Interviewer: What surface does the binder cover on this target, a saposin B-type domain-containing protein from Ovalentaria?

The target sequence is FNPVCTLCMLFIKKLEALLPQNMTEDTIIKVMDEVCHLLPKSYKDQCDDFVEKYGAQIVEFLMSSAAPYTICSLLHLCLFEEKPAEGWSHVSYKQIWSFV

The starting nanobody is QVQLQESGGGLVQAGGSLRLSCAASGNTFRILTTGWYRQAPGKEREFVASIKKSGRTNYADSVKGRFTISRDNAKNTVYLQMNSLKPEDTAVYYCAVYVLRVGRRPGTYQYWGQGTQVTVSS

Structure prediction before any mutation:
Amino acid sequence: FNPVCTLCMLFIKKLEALLPQNMTEDTIIKVMDEVCHLLPKSYKDQCDDFVEKYGAQIVEFLMSSAAPYTICSLLHLCLFEEKPAEGWSHVSYKQIWSFV
Amino acid sequence: QVQLQESGGGLVQAGGSLRLSCAASGNTFRILTTGWYRQAPGKEREFVASIKKSGRTNYADSVKGRFTISRDNAKNTVYLQMNSLKPEDTAVYYCAVYVLRVGRRPGTYQYWGQGTQVTVSS
């Protein structure tokens, strides 16, 4: 868990909720601008920096049909173990995604 | 695919004011940050002020309180209001934008205007 992972998951989750079914590069870019305004105040100042660093890659993943819940892992911002060391219990990326 | 046109430079006496303009055209919704930089003869180009798409601004310490950056979205123009000008503000002022590009080489790219001369006489 780290702040940039949390920001990414909040950003992508809100972005997914606002995207139309017929996405274009320009539509995704326009919606990304709106997402930053909708985030909690603690993340708003970081959000425009986040879009500057990762926005182009996010657009490319979405245009390549990557599932939104995978994008923060694909960006290497959320590094969760999919399998526990012994296999007893684990915190999967999907479980964290559903919570935030 | 984004073009910049700077204007508003000139000669002014110390204590005076100027307003610089940076008009953008093309795919302007891809612009994430617009900034002003300046370069005096024999010196490195230095940051002056920036405004992000969100409206968040940032200023160099040397100009804070005297310069104000603002944006008119209807005109796709960013302004730098320069008040209480000093001879040490003399420089070529450059507008720069950070542009989001997608496709074959995705990333955030910086583009520069041509520059406008500001000369402050004592």

Designer: It covers a helical face rich in acidic residues, with hydrophobic side chains among them. All structures and binding outcomes here are computer predictions rather than measurements. Numbering is sequential along each chain, without an antibody scheme.

Interviewer: Do p.Arg56Asn in CDR2 and p.Leu100Val in CDR3 together tend to improve or spoil binding?

Designer: They tend to spoil predicted binding. Binder Arg56 starts with a salt bridge to target Asp48, while binder Leu100 rests against target Ile29, Gly55 and Ala56. The variant has no reliable pose, and neither mutation can be blamed alone. The start remains the baseline.

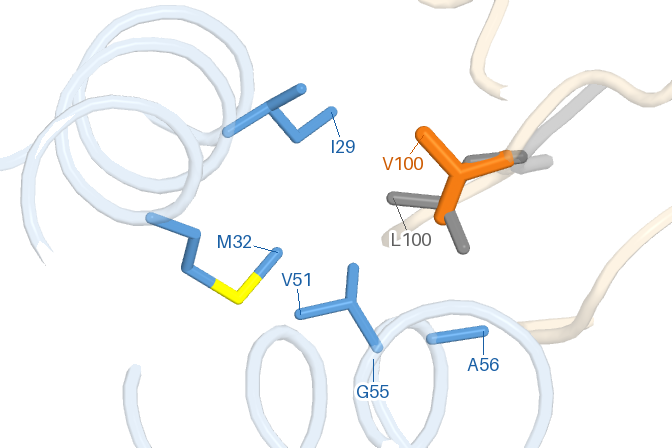
The p.Leu100Val mutation is overlaid on the earlier pose, with the old side chain gray, the new one orange, and target residues including Ile29, Gly55 and Ala56 blue. Only one of the repeated predictions is pictured each time, with dashes for its possible hydrogen bonds; the text follows the consensus of the predictions, so the two can differ.

Interviewer: Is p.Val102Arg in CDR3 deleterious to binding?

Designer: Yes, it is predicted to be deleterious. Valine nestles against target Glu25 and Val59. Arginine may be too long and polar there, though its placement is uncertain.

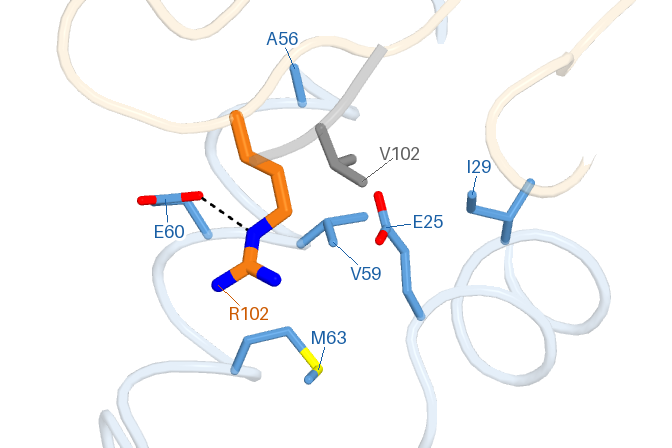
The p.Val102Arg mutation appears with target Glu25, Val59 and Glu60.

Interviewer: Is binding diminished in the CDR2 variant p.Ser54Asn?

Designer: Yes, modelled binding is diminished. Serine hydrogen-bonds to target Asp48. Asparagine can also donate hydrogen bonds, but perhaps with unsuitable geometry here; there is no dependable structure to check.

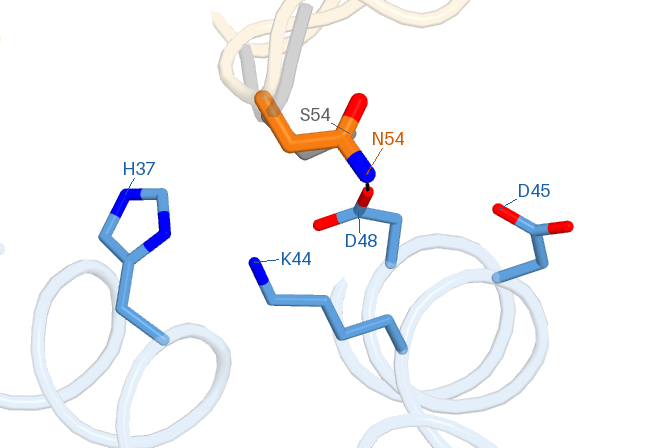
The p.Ser54Asn mutation appears with target Lys44, Asp45 and Asp48.

Interviewer: Does p.Phe29Val in CDR1, with p.Ser54Asp, improve or spoil binding?

Designer: The pair is expected to spoil it. Binder Phe29 lies across target Asp26, Ile29 and Lys30. Valine offers less surface, and the new aspartate could repel target Asp48. Either might matter, and the new contacts are unresolved.

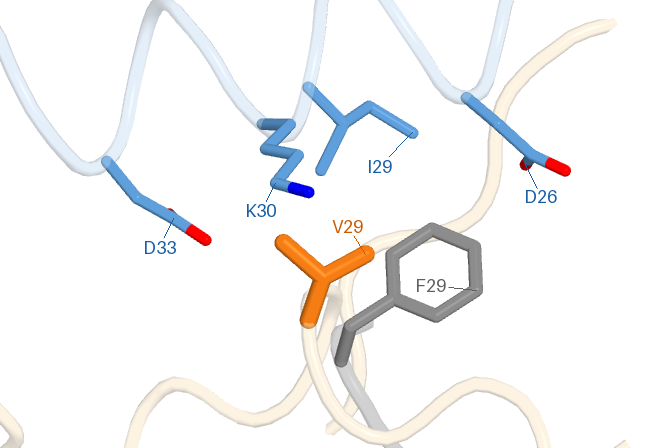
The p.Phe29Val mutation appears with target Asp26, Ile29 and Lys30.

Interviewer: Is p.Phe29Arg deleterious?

Designer: Yes, the prediction is unfavorable, with no trustworthy pose. Even beside target Asp26, a positive charge seems a poor substitute for the ring's broad packing surface.

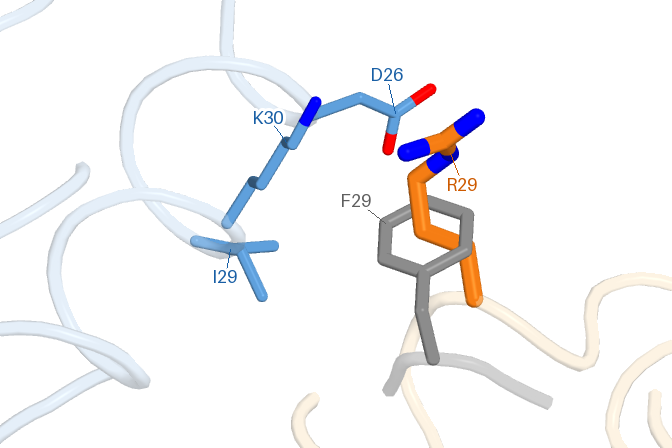
The p.Phe29Arg mutation appears with target Asp26, Ile29 and Lys30.

Interviewer: Does p.Arg30Gln in CDR1 diminish binding?

Designer: Yes, computed binding is diminished. Arginine forms a salt bridge with target Asp26 and leans on target Ile29. Glutamine cannot be placed reliably, but it lacks the charge for that bridge, a plausible cause.

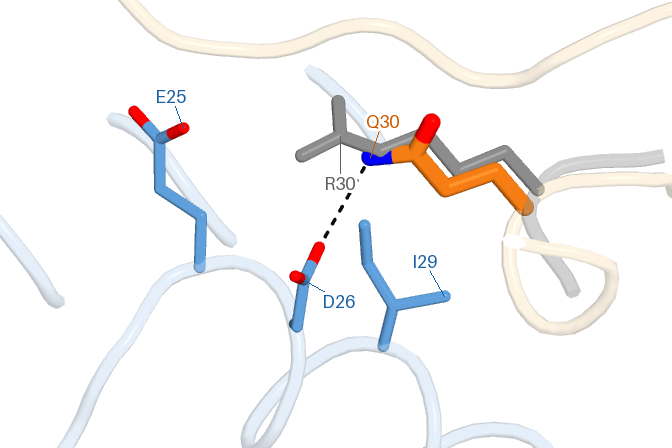
The p.Arg30Gln mutation appears with target Glu25, Asp26 and Ile29.

Interviewer: Do p.Arg30Tyr and p.Ser54Gly together improve or spoil binding?

Designer: They spoil predicted binding and leave the pose uncertain. Tyrosine cannot keep the salt bridge to target Asp26, and glycine has no hydroxyl for target Asp48. Their effects cannot be separated.

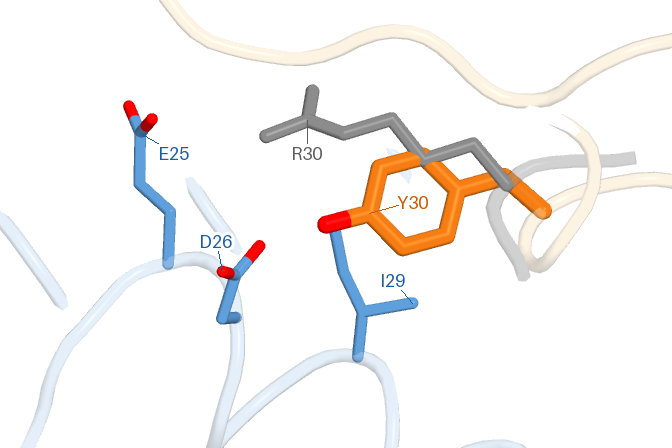
The p.Arg30Tyr mutation appears with target Glu25, Asp26 and Ile29.

Interviewer: Is p.Leu32Val in CDR1, combined with p.Arg105Asn in CDR3, deleterious?

Designer: No, it is predicted to be highly advantageous, and both mutations enter the baseline. Leucine touches target Val51 and Glu52, whereas valine keeps only Glu52. Binder position 105 has no stable contact before or after.

Elsewhere, binder Lys53 gains a salt bridge to target Asp33, binder Ser54 settles against target Asp48, and binder Leu100 leaves target Gly55 and Ala56. The loops may seat more favorably, but neither mutation can take the credit alone.

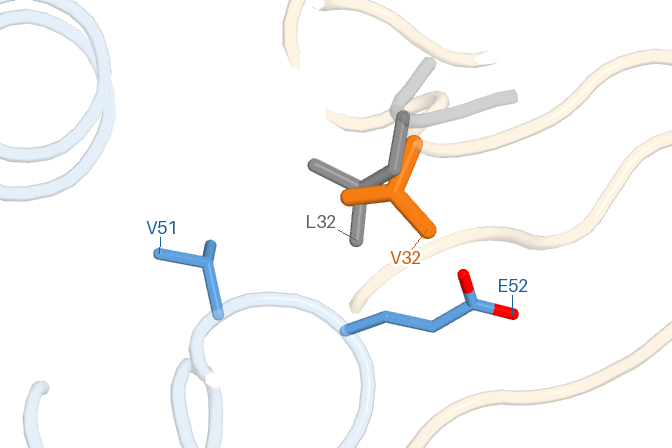
The p.Leu32Val mutation appears with target Val51 and Glu52.

Interviewer: Is binding diminished in the p.Ser54Arg variant?

Designer: No, modelled binding is enhanced, and this becomes the baseline. Serine contacts only target Asp48. Arginine forms salt bridges with both Asp33 and Asp48 of the target, makes hydrogen bonds involving backbone atoms with each, and lies against target Cys36, Lys44 and Asp48. Binder Arg56 loses its bridge to target Asp48, but linking two acidic sites with one long, positive side chain apparently outweighs that.

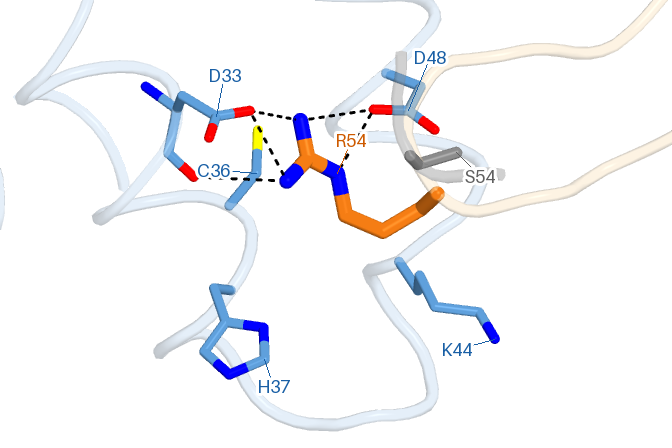
The p.Ser54Arg mutation appears with target Asp33, Cys36, Lys44 and Asp48.

Interviewer: Does p.Arg54Glu tend to improve or spoil binding?

Designer: It is expected to spoil it badly. No convincing pose emerges, but a negative charge between target Asp33 and Asp48 would probably turn two attractions into repulsion.

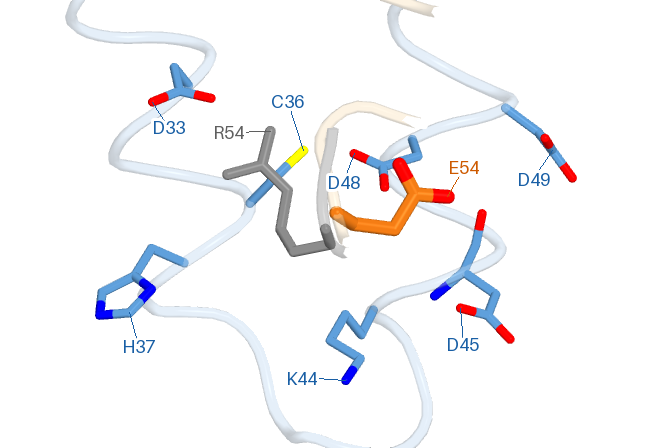
The p.Arg54Glu mutation is overlaid on the earlier pose, with target Asp33, His37 and Asp48.

Interviewer: Is p.Arg101Glu in CDR3 deleterious?

Designer: No, it is computed to be advantageous and joins the baseline. Both side chains merely graze target Ala56. Binder Arg54 gains contact with target His37, while binder Pro106 loses contact with target Gln57. These shifts do not clearly explain the gain.

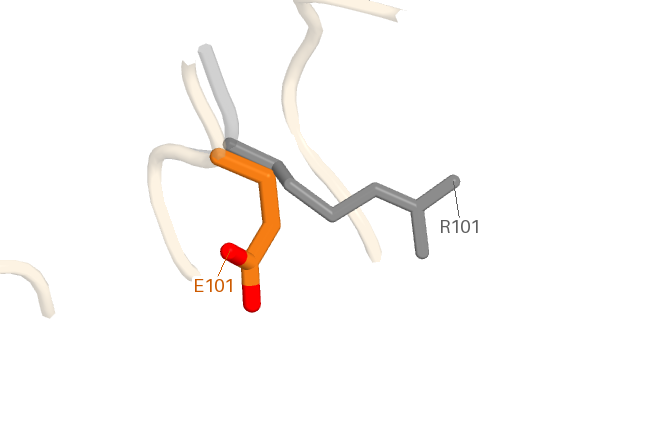
The p.Arg101Glu mutation appears with no target residue close enough to draw.

Interviewer: Does p.Pro106Gln in CDR3 diminish binding?

Designer: Yes, predicted binding is diminished. Proline sits against target Ala56 and Glu60, whereas glutamine only brushes target Ala56 and Gln57. Binder Val102 also loses its contact with target Ala56. The rigid ring may both provide packing and hold the loop in shape.

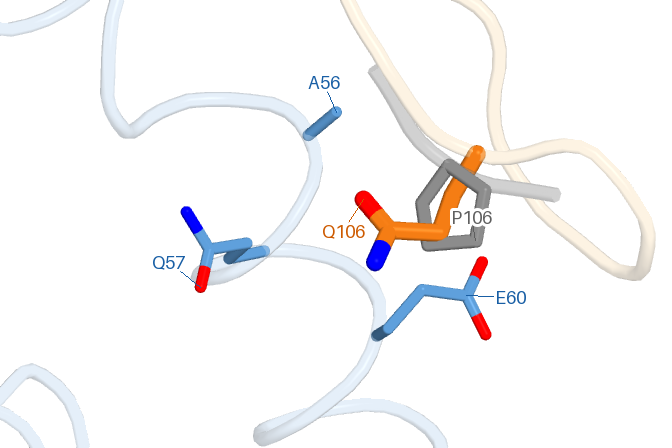
The p.Pro106Gln mutation appears with target Ala56, Gln57 and Glu60.

Interviewer: Does p.Thr108Leu in CDR3 improve or spoil binding?

Designer: It severely spoils modelled binding. Threonine hydrogen-bonds to the backbone of target Glu52; leucine touches that residue but has no hydroxyl. Also lost are the backbone hydrogen bond from binder Gly103 to target Glu60 and the packing of binder Arg54 and Val102 against target His37 and Ala56, respectively. This suggests that threonine anchors more than its immediate surroundings.

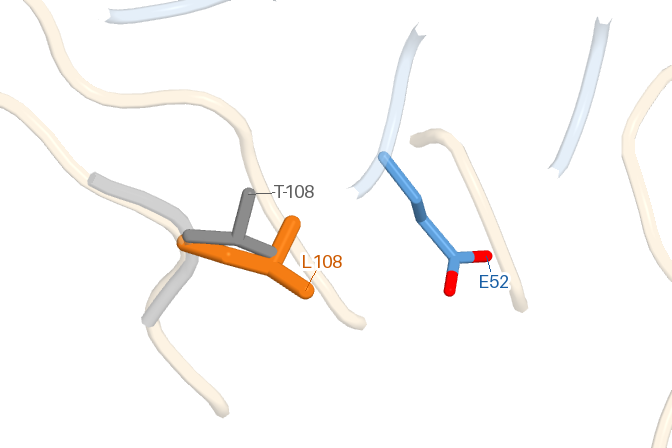
The p.Thr108Leu mutation appears with target Glu52.

Interviewer: Is p.Arg56Tyr deleterious?

Designer: Yes, it is predicted to be strongly deleterious. In the current baseline, this arginine rests on target Asp45 and forms a salt bridge with target Asp49. Tyrosine keeps only the packing. Binder Lys52 gains packing against target Asp49, and binder Lys53 a backbone hydrogen bond to target Asp48, but these apparently cannot replace the charge pair.

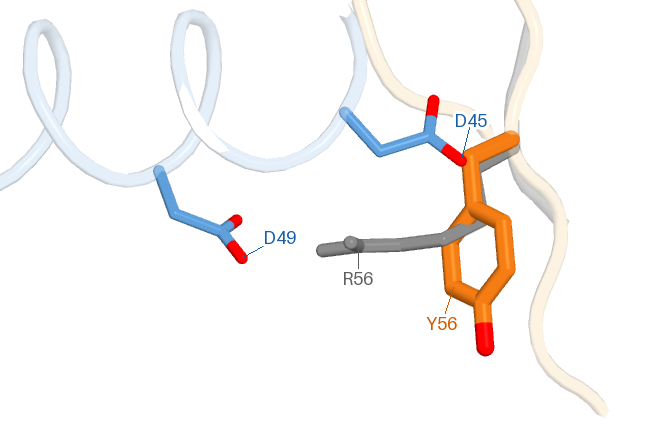
The p.Arg56Tyr mutation appears with target Asp45 and Asp49.

Interviewer: Is binding diminished with p.Tyr98Phe and p.Gly107Arg together in CDR3?

Designer: Yes, computed binding is greatly diminished. Before and after, these positions only skim target Glu52 and Ala56, respectively. Binder Arg30 gains a salt bridge to target Glu25 and binder Pro106 regains target Gln57, while binder Lys52 loses its packing against target Asp48. The contacts do not account for so large a drop, and neither mutation is isolated.

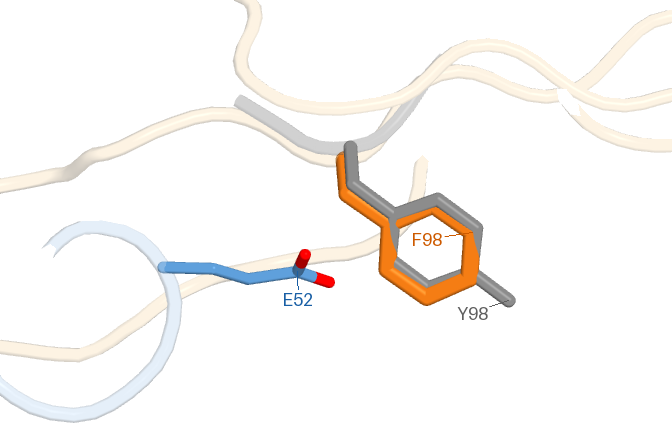
The p.Tyr98Phe mutation appears with target Glu52.

Interviewer: Does p.Arg54Ser tend to improve or spoil binding?

Designer: It is expected to spoil it substantially. Serine keeps a hydrogen bond and packing with target Asp48, but gives up both salt bridges and the contacts with target Cys36 and His37. Binder Arg56 recovers its bridge to target Asp48, seemingly too little compensation. This reversal supports the value of arginine's reach and charge.

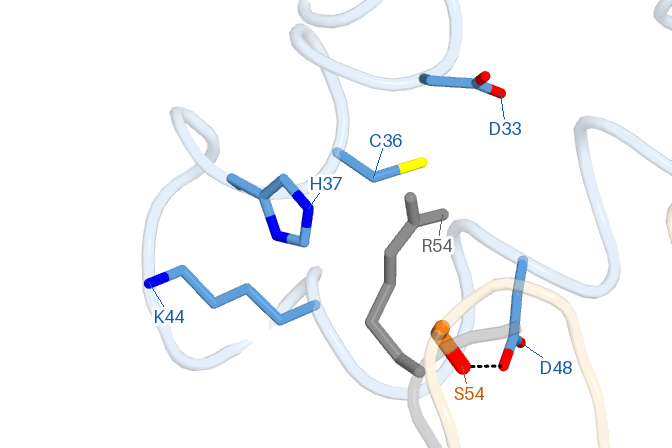
The p.Arg54Ser mutation appears with target Asp33, Cys36, His37 and Asp48.

Interviewer: Which design comes out best overall?

Designer: The one carrying p.Leu32Val, p.Ser54Arg, p.Arg101Glu and p.Arg105Asn. It is predicted to bind far better than the start, with a confidently modelled interface.

Its sequence is QVQLQESGGGLVQAGGSLRLSCAASGNTFRIVTTGWYRQAPGKEREFVASIKKRGRTNYADSVKGRFTISRDNAKNTVYLQMNSLKPEDTAVYYCAVYVLEVGRNPGTYQYWGQGTQVTVSS

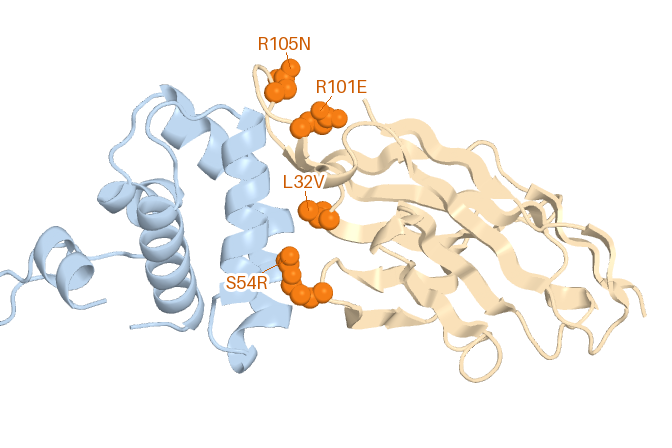
The whole final complex shows the target in pale blue and the binder in pale orange, with side chains that differ from the start as orange spheres.

Interviewer: What does this target want from a binder?

Designer: The predictions favor positive side chains placed where they reach particular acids. Binder Arg54 spans target Asp33 and Asp48, supported in CDR2 by Lys52, Lys53 and Arg56, which together pair with target Asp33, Asp49 and Glu52. In CDR1, binder Arg30 pairs with target Asp26.

Around those charges, they favor an aromatic ring at binder position 29, compact packing from binder Val102 and Pro106, and a small hydrogen-bonding side chain at binder position 108. Binder Thr33 and Gly103 also make hydrogen bonds, though neither is varied. Binder Val32 and Asn105 are supported only as a pair.

The predictions argue against an acidic or short side chain at binder position 54, removing the charge at 30 or 56, or trading the hydroxyl at 108 for hydrophobic bulk. They also discourage adding positive charge indiscriminately: arginine fares worse at binder positions 29 and 102, where nonpolar side chains pack, and glutamate outdoes it at 101, which hardly meets the target.